Nanobody variants against Cofilin-1-B

The target, Cofilin-1-B: MASGVMVSDDVVKVFNDMKVRHQLSPEEAKKRKKAVIFCLSDDKKTIILEPGKEILQGDVGCNVEDPYKTFVKMLPRNDCRYALYDALYETKETKKEDLVFVFWAPEEASLKSKMIYASSKDAIRKRFTGIKHEWQTNTYDDINDPCNLADKLGGNTVVSLEGKSLRS

The starting nanobody, numbered sequentially along its chain: QLQLVESGGGLVQAGGSLRLSCTASGRLSAMGWFRQGPGKEREFVALIYEYEGRTYYADSVKGRFTISRDNAKNTLYLQMNSLKSEDTAVYYCAATDRISVSLRAYDYWGKGTRVTVSS

In silico complex, binder last:
Amino acid sequence: MASGVMVSDDVVKVFNDMKVRHQLSPEEAKKRKKAVIFCLSDDKKTIILEPGKEILQGDVGCNVEDPYKTFVKMLPRNDCRYALYDALYETKETKKEDLVFVFWAPEEASLKSKMIYASSKDAIRKRFTGIKHEWQTNTYDDINDPCNLADKLGGNTVVSLEGKSLRS
Amino acid sequence: QLQLVESGGGLVQAGGSLRLSCTASGRLSAMGWFRQGPGKEREFVALIYEYEGRTYYADSVKGRFTISRDNAKNTLYLQMNSLKSEDTAVYYCAATDRISVSLRAYDYWGKGTRVTVSS
Repeated sequence: MASGVMVSDDVVKVFNDMKVRHQLSPEEAKKRKKAVIFCLSDDKKTIILEPGKEILQGDVGCNVEDPYKTFVKMLPRNDCRYALYDALYETKETKKEDLVFVFWAPEEASLKSKMIYASSKDAIRKRFTGIKHEWQTNTYDDINDPCNLADKLGGNTVVSLEGKSLRS
Repeated sequence: QLQLVESGGGLVQAGGSLRLSCTASGRLSAMGWFRQGPGKEREFVALIYEYEGRTYYADSVKGRFTISRDNAKNTLYLQMNSLKSEDTAVYYCAATDRISVSLRAYDYWGKGTRVTVSS
């Protein structure tokens, strides 16, 4: 059942900017988002960017040592969120970079929050044309384990995530 | 080339108010204020998005500062109330076509205007 929640044009613009993979100068590439979090507006009518909840590509290796761990730390214990994470990973054959749409629905979130976010998910997902990976997760134990993200990206074919070997 | 010119800085007593202005030669998706205190790194203060008018504030200024824009005059404002000595800084106007709170994402910067808050 659709909730009638709107998606801010800013959210769609951020997704489209994150989707661009080619023909960027090094300076422009640093300004792309690595991770971003979305929430409901105060009046519950619009999905918006959550203030200050972002990681830029240029932050990685500068003031952000572990971008996935930093991203997970931005998620609240007792409320739902949507997010985009730009995962850099390797298979035995290639390096890959893909966007993951995350629906964070922690067990400690209120029932009202879970219902609004669950019913609004299709509205936001429809605006993310071409997204390949969607991940709903409910606990920090699940989302903290990079192997669980790797499973969503390509299962056992994934040998590294964010430059760190998996399954040694 | 976008030009940004700040004004309105000065000396003010703690608890006082100032209004900063930034006149812009054009419009971009986001405009905001950053500041650099003595011996500190430049930090985010407040941001307003062009198309939706949404505002974001750093926690340290939330409830005390208000960002606004006059589209007819291409002028960005920062109303600073209940000023504290910790607010002493050079305040910079900045603009970008991205939607971000990070100074790394801002392409255009003014030269800054100095605010000194005395006890």

All structures and binding outcomes described here were computed, and none was checked by experiment.

The first mutant, Val101Ile, left predicted binding unchanged. Either binder residue rested against target Gly52 and made a backbone hydrogen bond to target Glu54, so the extra carbon added no contact. The starting design remained the baseline, the best so far and the parent of the next mutant.

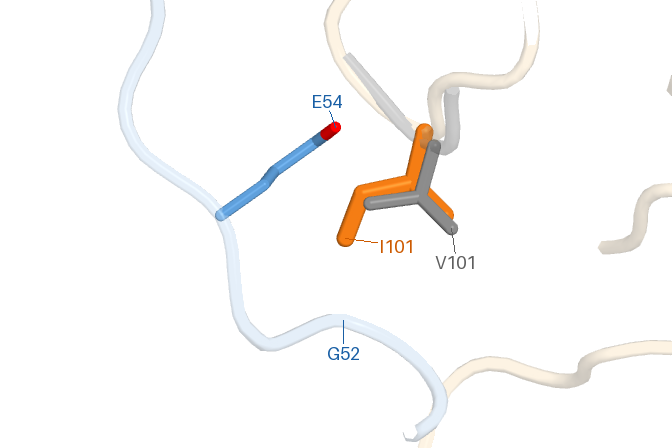
Val101Ile beside target Gly52 and Glu54, with the old side chain gray, the new one orange and target residues blue. In every panel, a dashed line is a polar contact in that particular model; the text goes by what most predictions agree on, which may be fewer bonds.

With Arg54Trp, predicted affinity decreased. The tryptophan lay against target Ile48, as the arginine had. Since that contact survived, the cost may have come from losing the positive charge or from exchanging a flexible chain for a rigid ring.

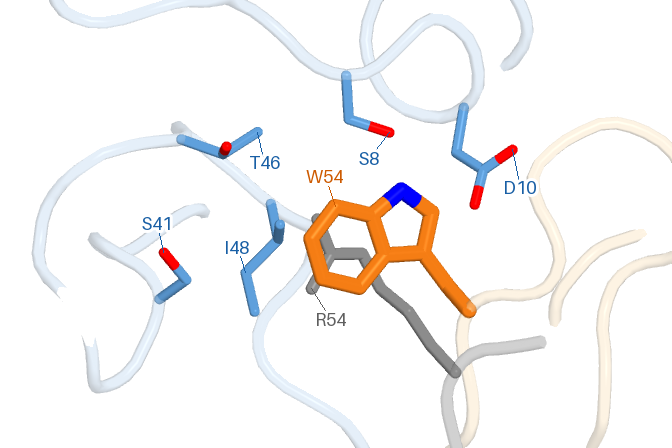
Arg54Trp with target Ser8, Asp10, Ser41, Thr46 and Ile48.

Arg54Lys came out level with the baseline in the prediction and was not kept. Lysine gave up the contact with target Ile48 and hydrogen-bonded to target Ser8 instead. A long, flexible, positive side chain apparently mattered more here than touching Ile48.

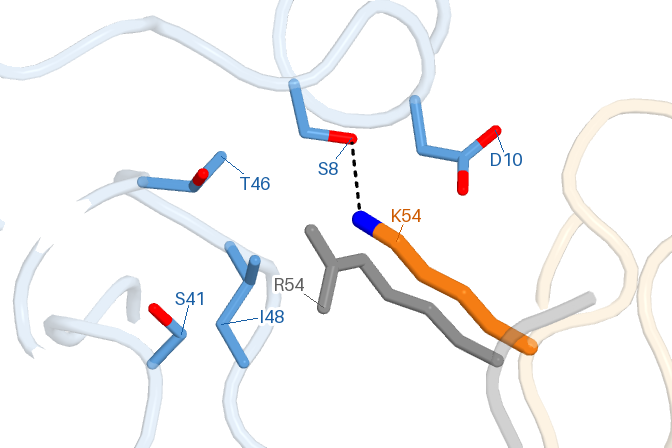
Arg54Lys with target Ser8, Asp10, Ser41, Thr46 and Ile48.

Asp107Asn sharply reduced predicted binding. The binder's aspartate had formed a salt bridge with target Lys31, and the mutant could not be placed reliably on the target. Asparagine has nearly the same shape but no charge, which suggested that the charge pair was an anchor.

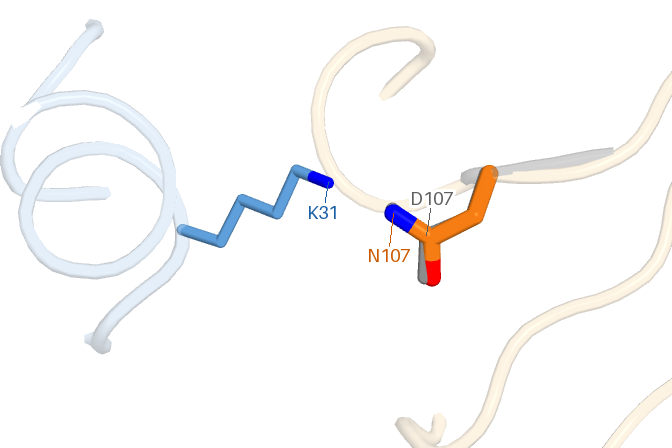
Asp107Asn, overlaid on the earlier design's pose, with target Lys31.

The double mutant Ile99Lys and Arg104Tyr fell far behind in the prediction. Binder Ile99 had nestled against target Asp10, Lys13, Val14 and Leu49, with its backbone bonded to Lys33. Binder Arg104 had lain along target Leu56 and Gly58, hydrogen-bonding to the Gly58 backbone and forming a salt bridge with Asp59. The mutant gave no trustworthy complex, and the loss could not be assigned to either swap alone.

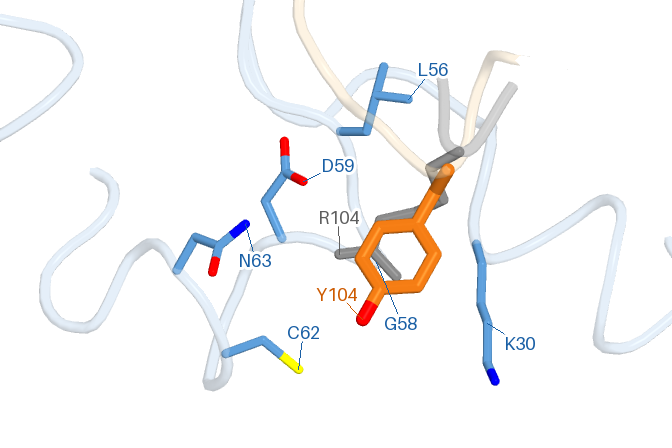
Arg104Tyr with target Lys30, Leu56, Gly58, Asp59, Cys62 and Asn63.

Predicted affinity increased with Tyr51Ser, which became the new baseline. The tyrosine had made no lasting contact with the target, whereas serine hydrogen-bonded to target Asp10, and neighboring binder Glu52 settled against target Ser8. The shorter side chain probably put its hydroxyl where the carboxylate could accept a bond.

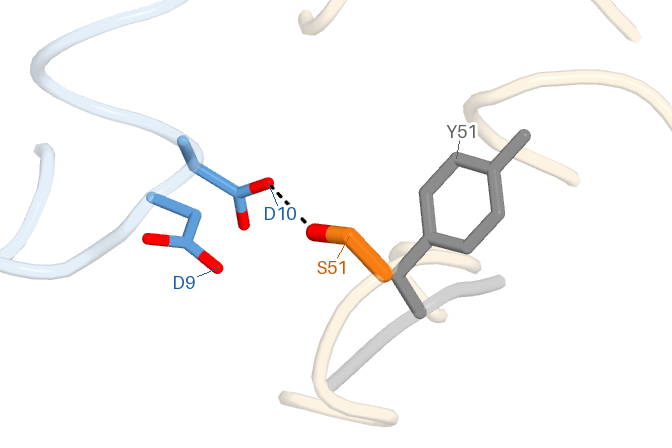
Tyr51Ser beside target Asp9 and Asp10.

On that baseline, Arg54Pro caused a large decrease in predicted affinity. The contact with target Ile48 disappeared without replacement, and binder Glu52 lost both its hydrogen bond and its packing with target Ser8. Proline restricts the backbone and may have distorted the loop, spreading the damage beyond its own position.

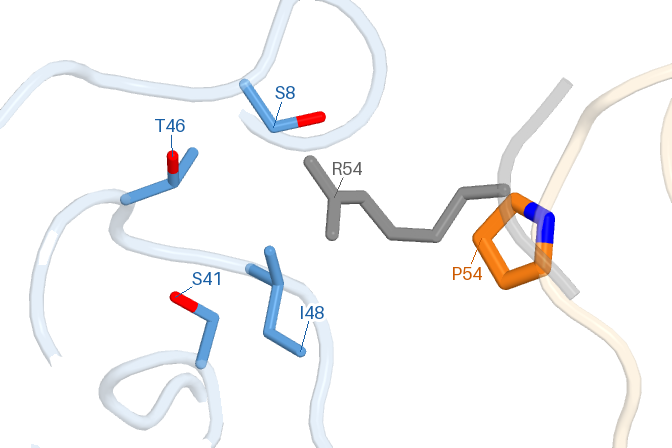
Arg54Pro with target Ser8, Ser41, Thr46 and Ile48.

Predicted binding was reduced by Arg98Asp. In the baseline, the arginine formed a salt bridge with target Glu28 and leaned on target Lys31. Aspartate did neither and brought a negative charge near target Asp17, so repulsion probably added to the cost of the lost contacts.

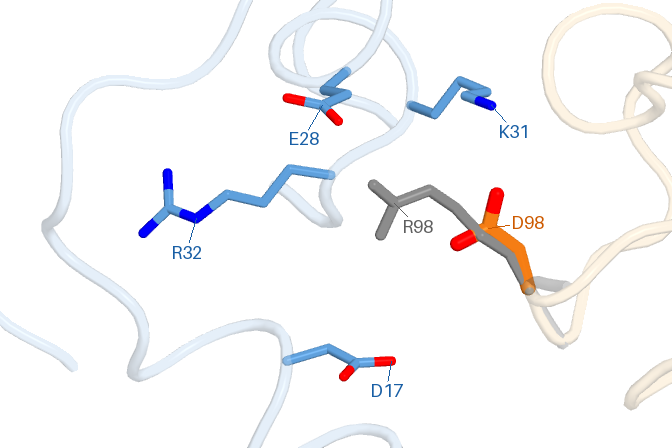
Arg98Asp among target Asp17, Glu28, Lys31 and Arg32.

Tyr49Thr greatly improved predicted binding and joined Ser51 in the baseline. Tyrosine had only rested against target Asp10, while threonine kept that contact and added a hydrogen bond. Elsewhere, binder Ser29 met target Lys13, and binder Lys62 formed a salt bridge with target Asp42. Once again a small hydroxyl residue seemed to suit Asp10, and removing the ring may have let the surfaces fit more closely.

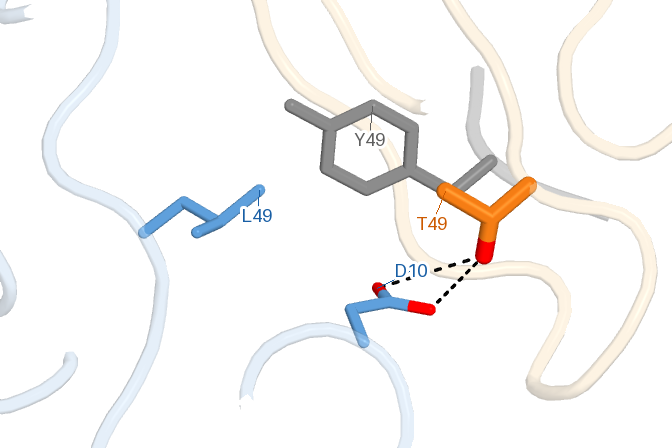
Tyr49Thr beside target Asp10 and Leu49.

Predicted affinity decreased steeply with Ser100Arg. The serine had hydrogen-bonded to target Glu54, and no dependable bound arrangement emerged for the mutant. Although arginine can pair with glutamate, it was plausibly too bulky here, or was repelled by the basic stretch from target Lys30 to Lys33.

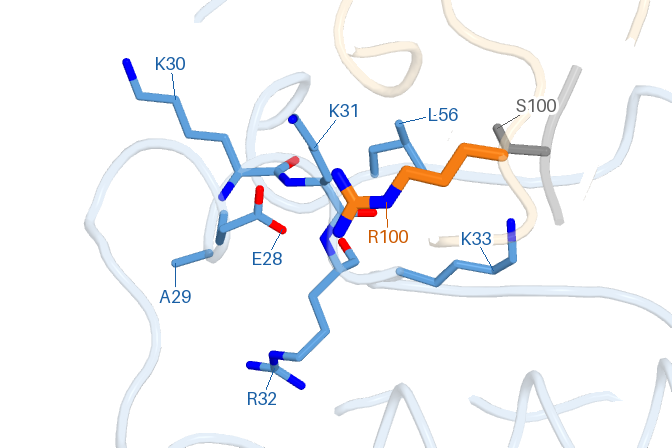
Ser100Arg, overlaid on the earlier design's pose, with target Glu28 through Lys33 and Leu56.

Ser100Gly made no appreciable difference to predicted binding, and serine was retained. Glycine only grazed target Lys33 and Glu54, but binder Ser102 gained a hydrogen bond to Glu54 and binder Val101 regained contact with target Gly52. These gains may have offset the contacts lost by binder Ser29, Ser51 and Ile99. Small size therefore seemed more important at position 100 than the hydroxyl.

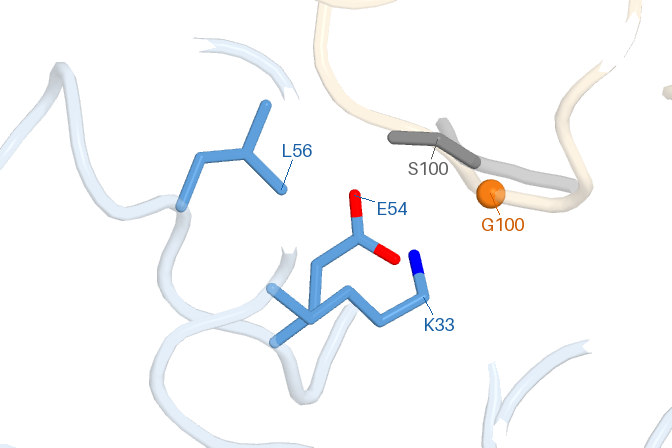
Ser100Gly with target Lys33, Glu54 and Leu56.

Ile99His came out far behind in the prediction. Histidine kept the packing with target Asp10 and Leu49 and the backbone bond to Lys33, but no longer touched Lys13. Binder Ser29 also parted from target Lys13, and binder Tyr56 lost its contacts with target Asp10 and Leu49. A new salt bridge from binder Arg98 to target Asp17 did not compensate. The flat, polar ring probably fitted less well than a branched hydrocarbon.

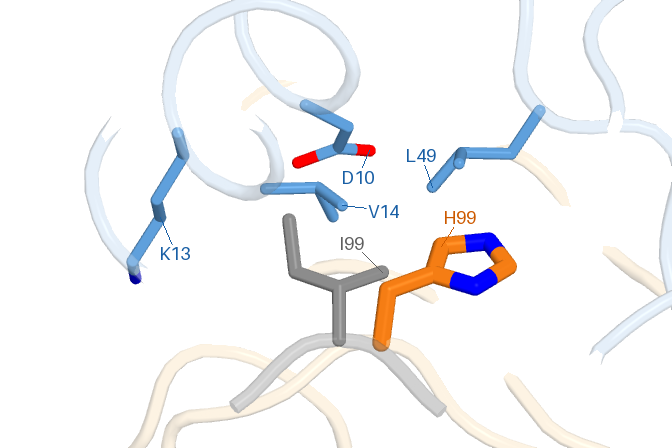
Ile99His among target Asp10, Lys13, Val14 and Leu49.

Together, Tyr56Met and Arg98Tyr increased predicted affinity, and both were carried forward. Methionine preserved the nonpolar contacts with target Leu49 and Pro51, without the old hydrogen bond to Asp10. Tyrosine at 98 stayed against target Lys31 and reached Asp17, giving up the Glu28 salt bridge and the Arg32 contact. Binder Val101 returned to target Gly52, while binder Lys62 lost its bridge to target Asp42. Better packing may have outweighed the polar losses, but neither swap was tested alone.

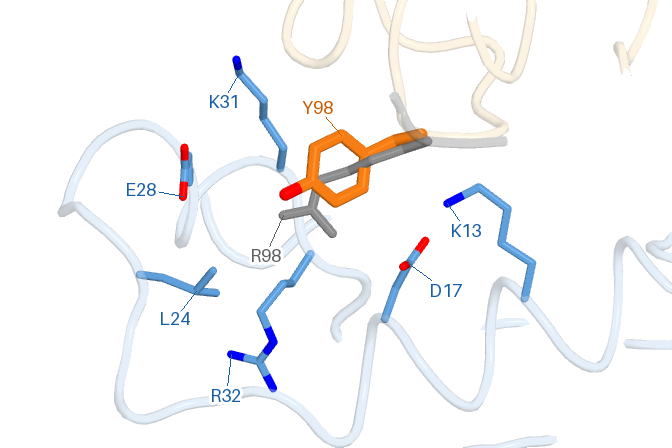
Arg98Tyr with target Lys13, Asp17, Leu24, Glu28, Lys31 and Arg32.

Predicted binding was unchanged by Asp97Asn, and the baseline stood. Both residues hydrogen-bonded to target Lys13 through the binder's backbone. This probably explained why removing a charge was tolerated here, unlike at binder position 107, where the side chain itself made the bond.

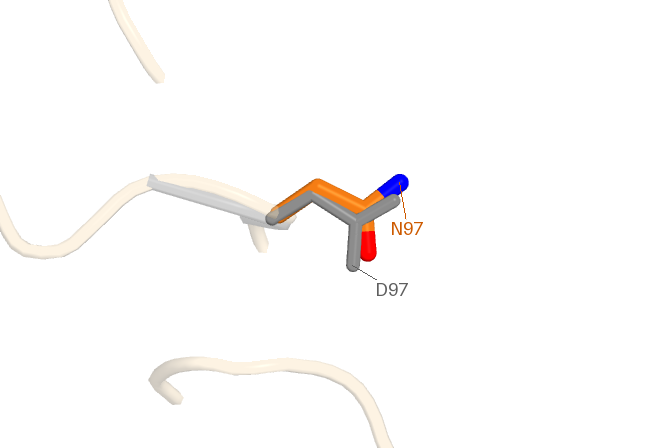
Asp97Asn, with no target residue near enough to be drawn.

Combining Ser29Gln with Tyr98Gln reduced predicted binding. Glutamine at 29 touched target Lys13 just as serine had. Glutamine at 98 traded the ring's packing against target Asp17 and Lys31 for hydrogen bonds to Lys33 and the Lys31 backbone, and binder Asp97 lost its bond to target Lys13. The new bonds may have been a poor exchange for the aromatic surface, though either swap could have been responsible.

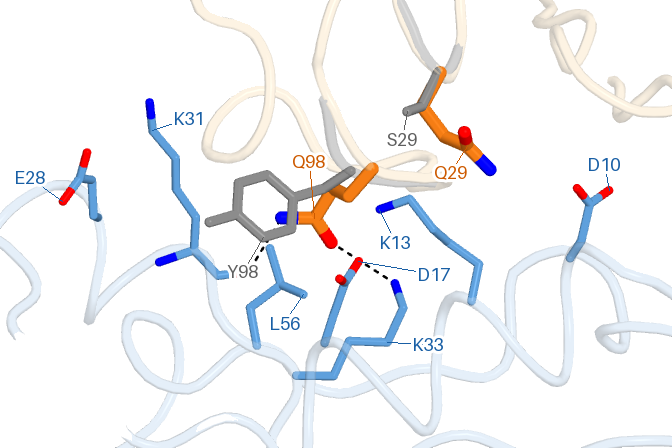
Ser29Gln and Tyr98Gln with target Asp10, Lys13, Asp17, Glu28, Lys31, Lys33 and Leu56.

The mutant carrying Arg54Val and Asp107Leu showed a large decrease in predicted affinity. Valine lost target Ile48 and merely brushed Asp10, while leucine touched target Lys31 but could not form the salt bridge. Binder Arg104 gained a backbone bond to target Lys31 but lost its packing with Lys30 and Leu56. The swaps' separate effects were unknown, although removing the charge had already fared poorly at each position.

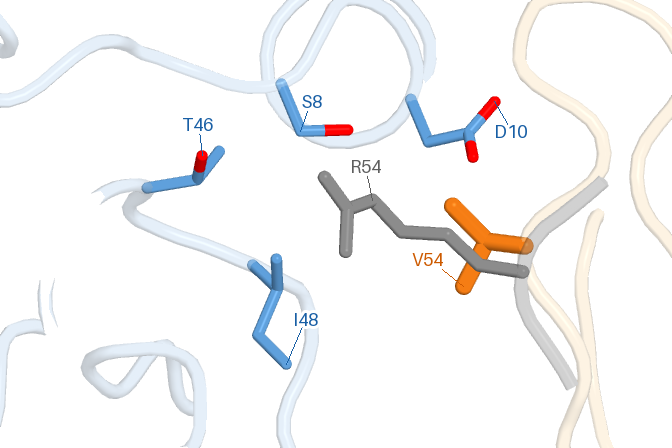
Arg54Val with target Ser8, Asp10, Thr46 and Ile48.

The best design of the series carried Tyr49Thr, Tyr51Ser, Tyr56Met and Arg98Tyr. It came out far ahead of the start in the prediction, with a confidently modelled interface.

Its sequence was: QLQLVESGGGLVQAGGSLRLSCTASGRLSAMGWFRQGPGKEREFVALITESEGRTMYADSVKGRFTISRDNAKNTLYLQMNSLKSEDTAVYYCAATDYISVSLRAYDYWGKGTRVTVSS

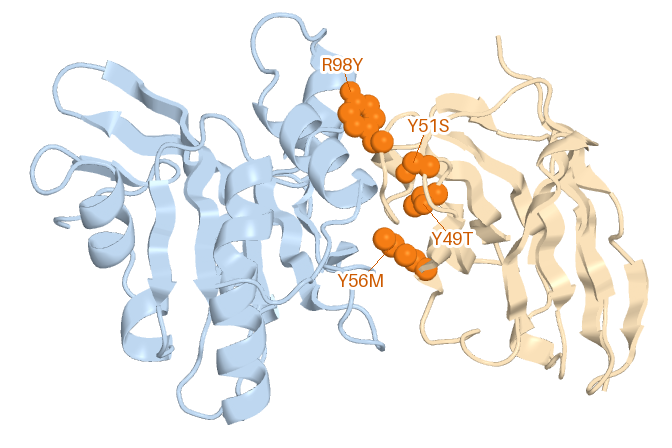
The whole final complex, with the target pale blue, the binder pale orange and the side chains that differ from the start as orange spheres.

Against this target, the predictions favored small hydroxyl side chains at binder positions 49 and 51, both bonding to target Asp10. They also favored isoleucine at 99 against target Asp10 and Leu49, aspartate at 107 opposite target Lys31, and arginine or lysine at 54. Methionine at 56, on target Leu49 and Pro51, and tyrosine at 98, on target Asp17 and Lys31, were preferred as a pair. The backbone at binder positions 101 and 102 held target Glu54, and binder Arg104 bridged to target Asp59, although these contributions were never isolated.

The predictions tolerated asparagine at binder position 97, glycine at 100 and isoleucine at 101. They argued against tryptophan or proline at 54, aspartate at 98, histidine at 99, a bulky arginine at 100, and loss of the negative charge at 107.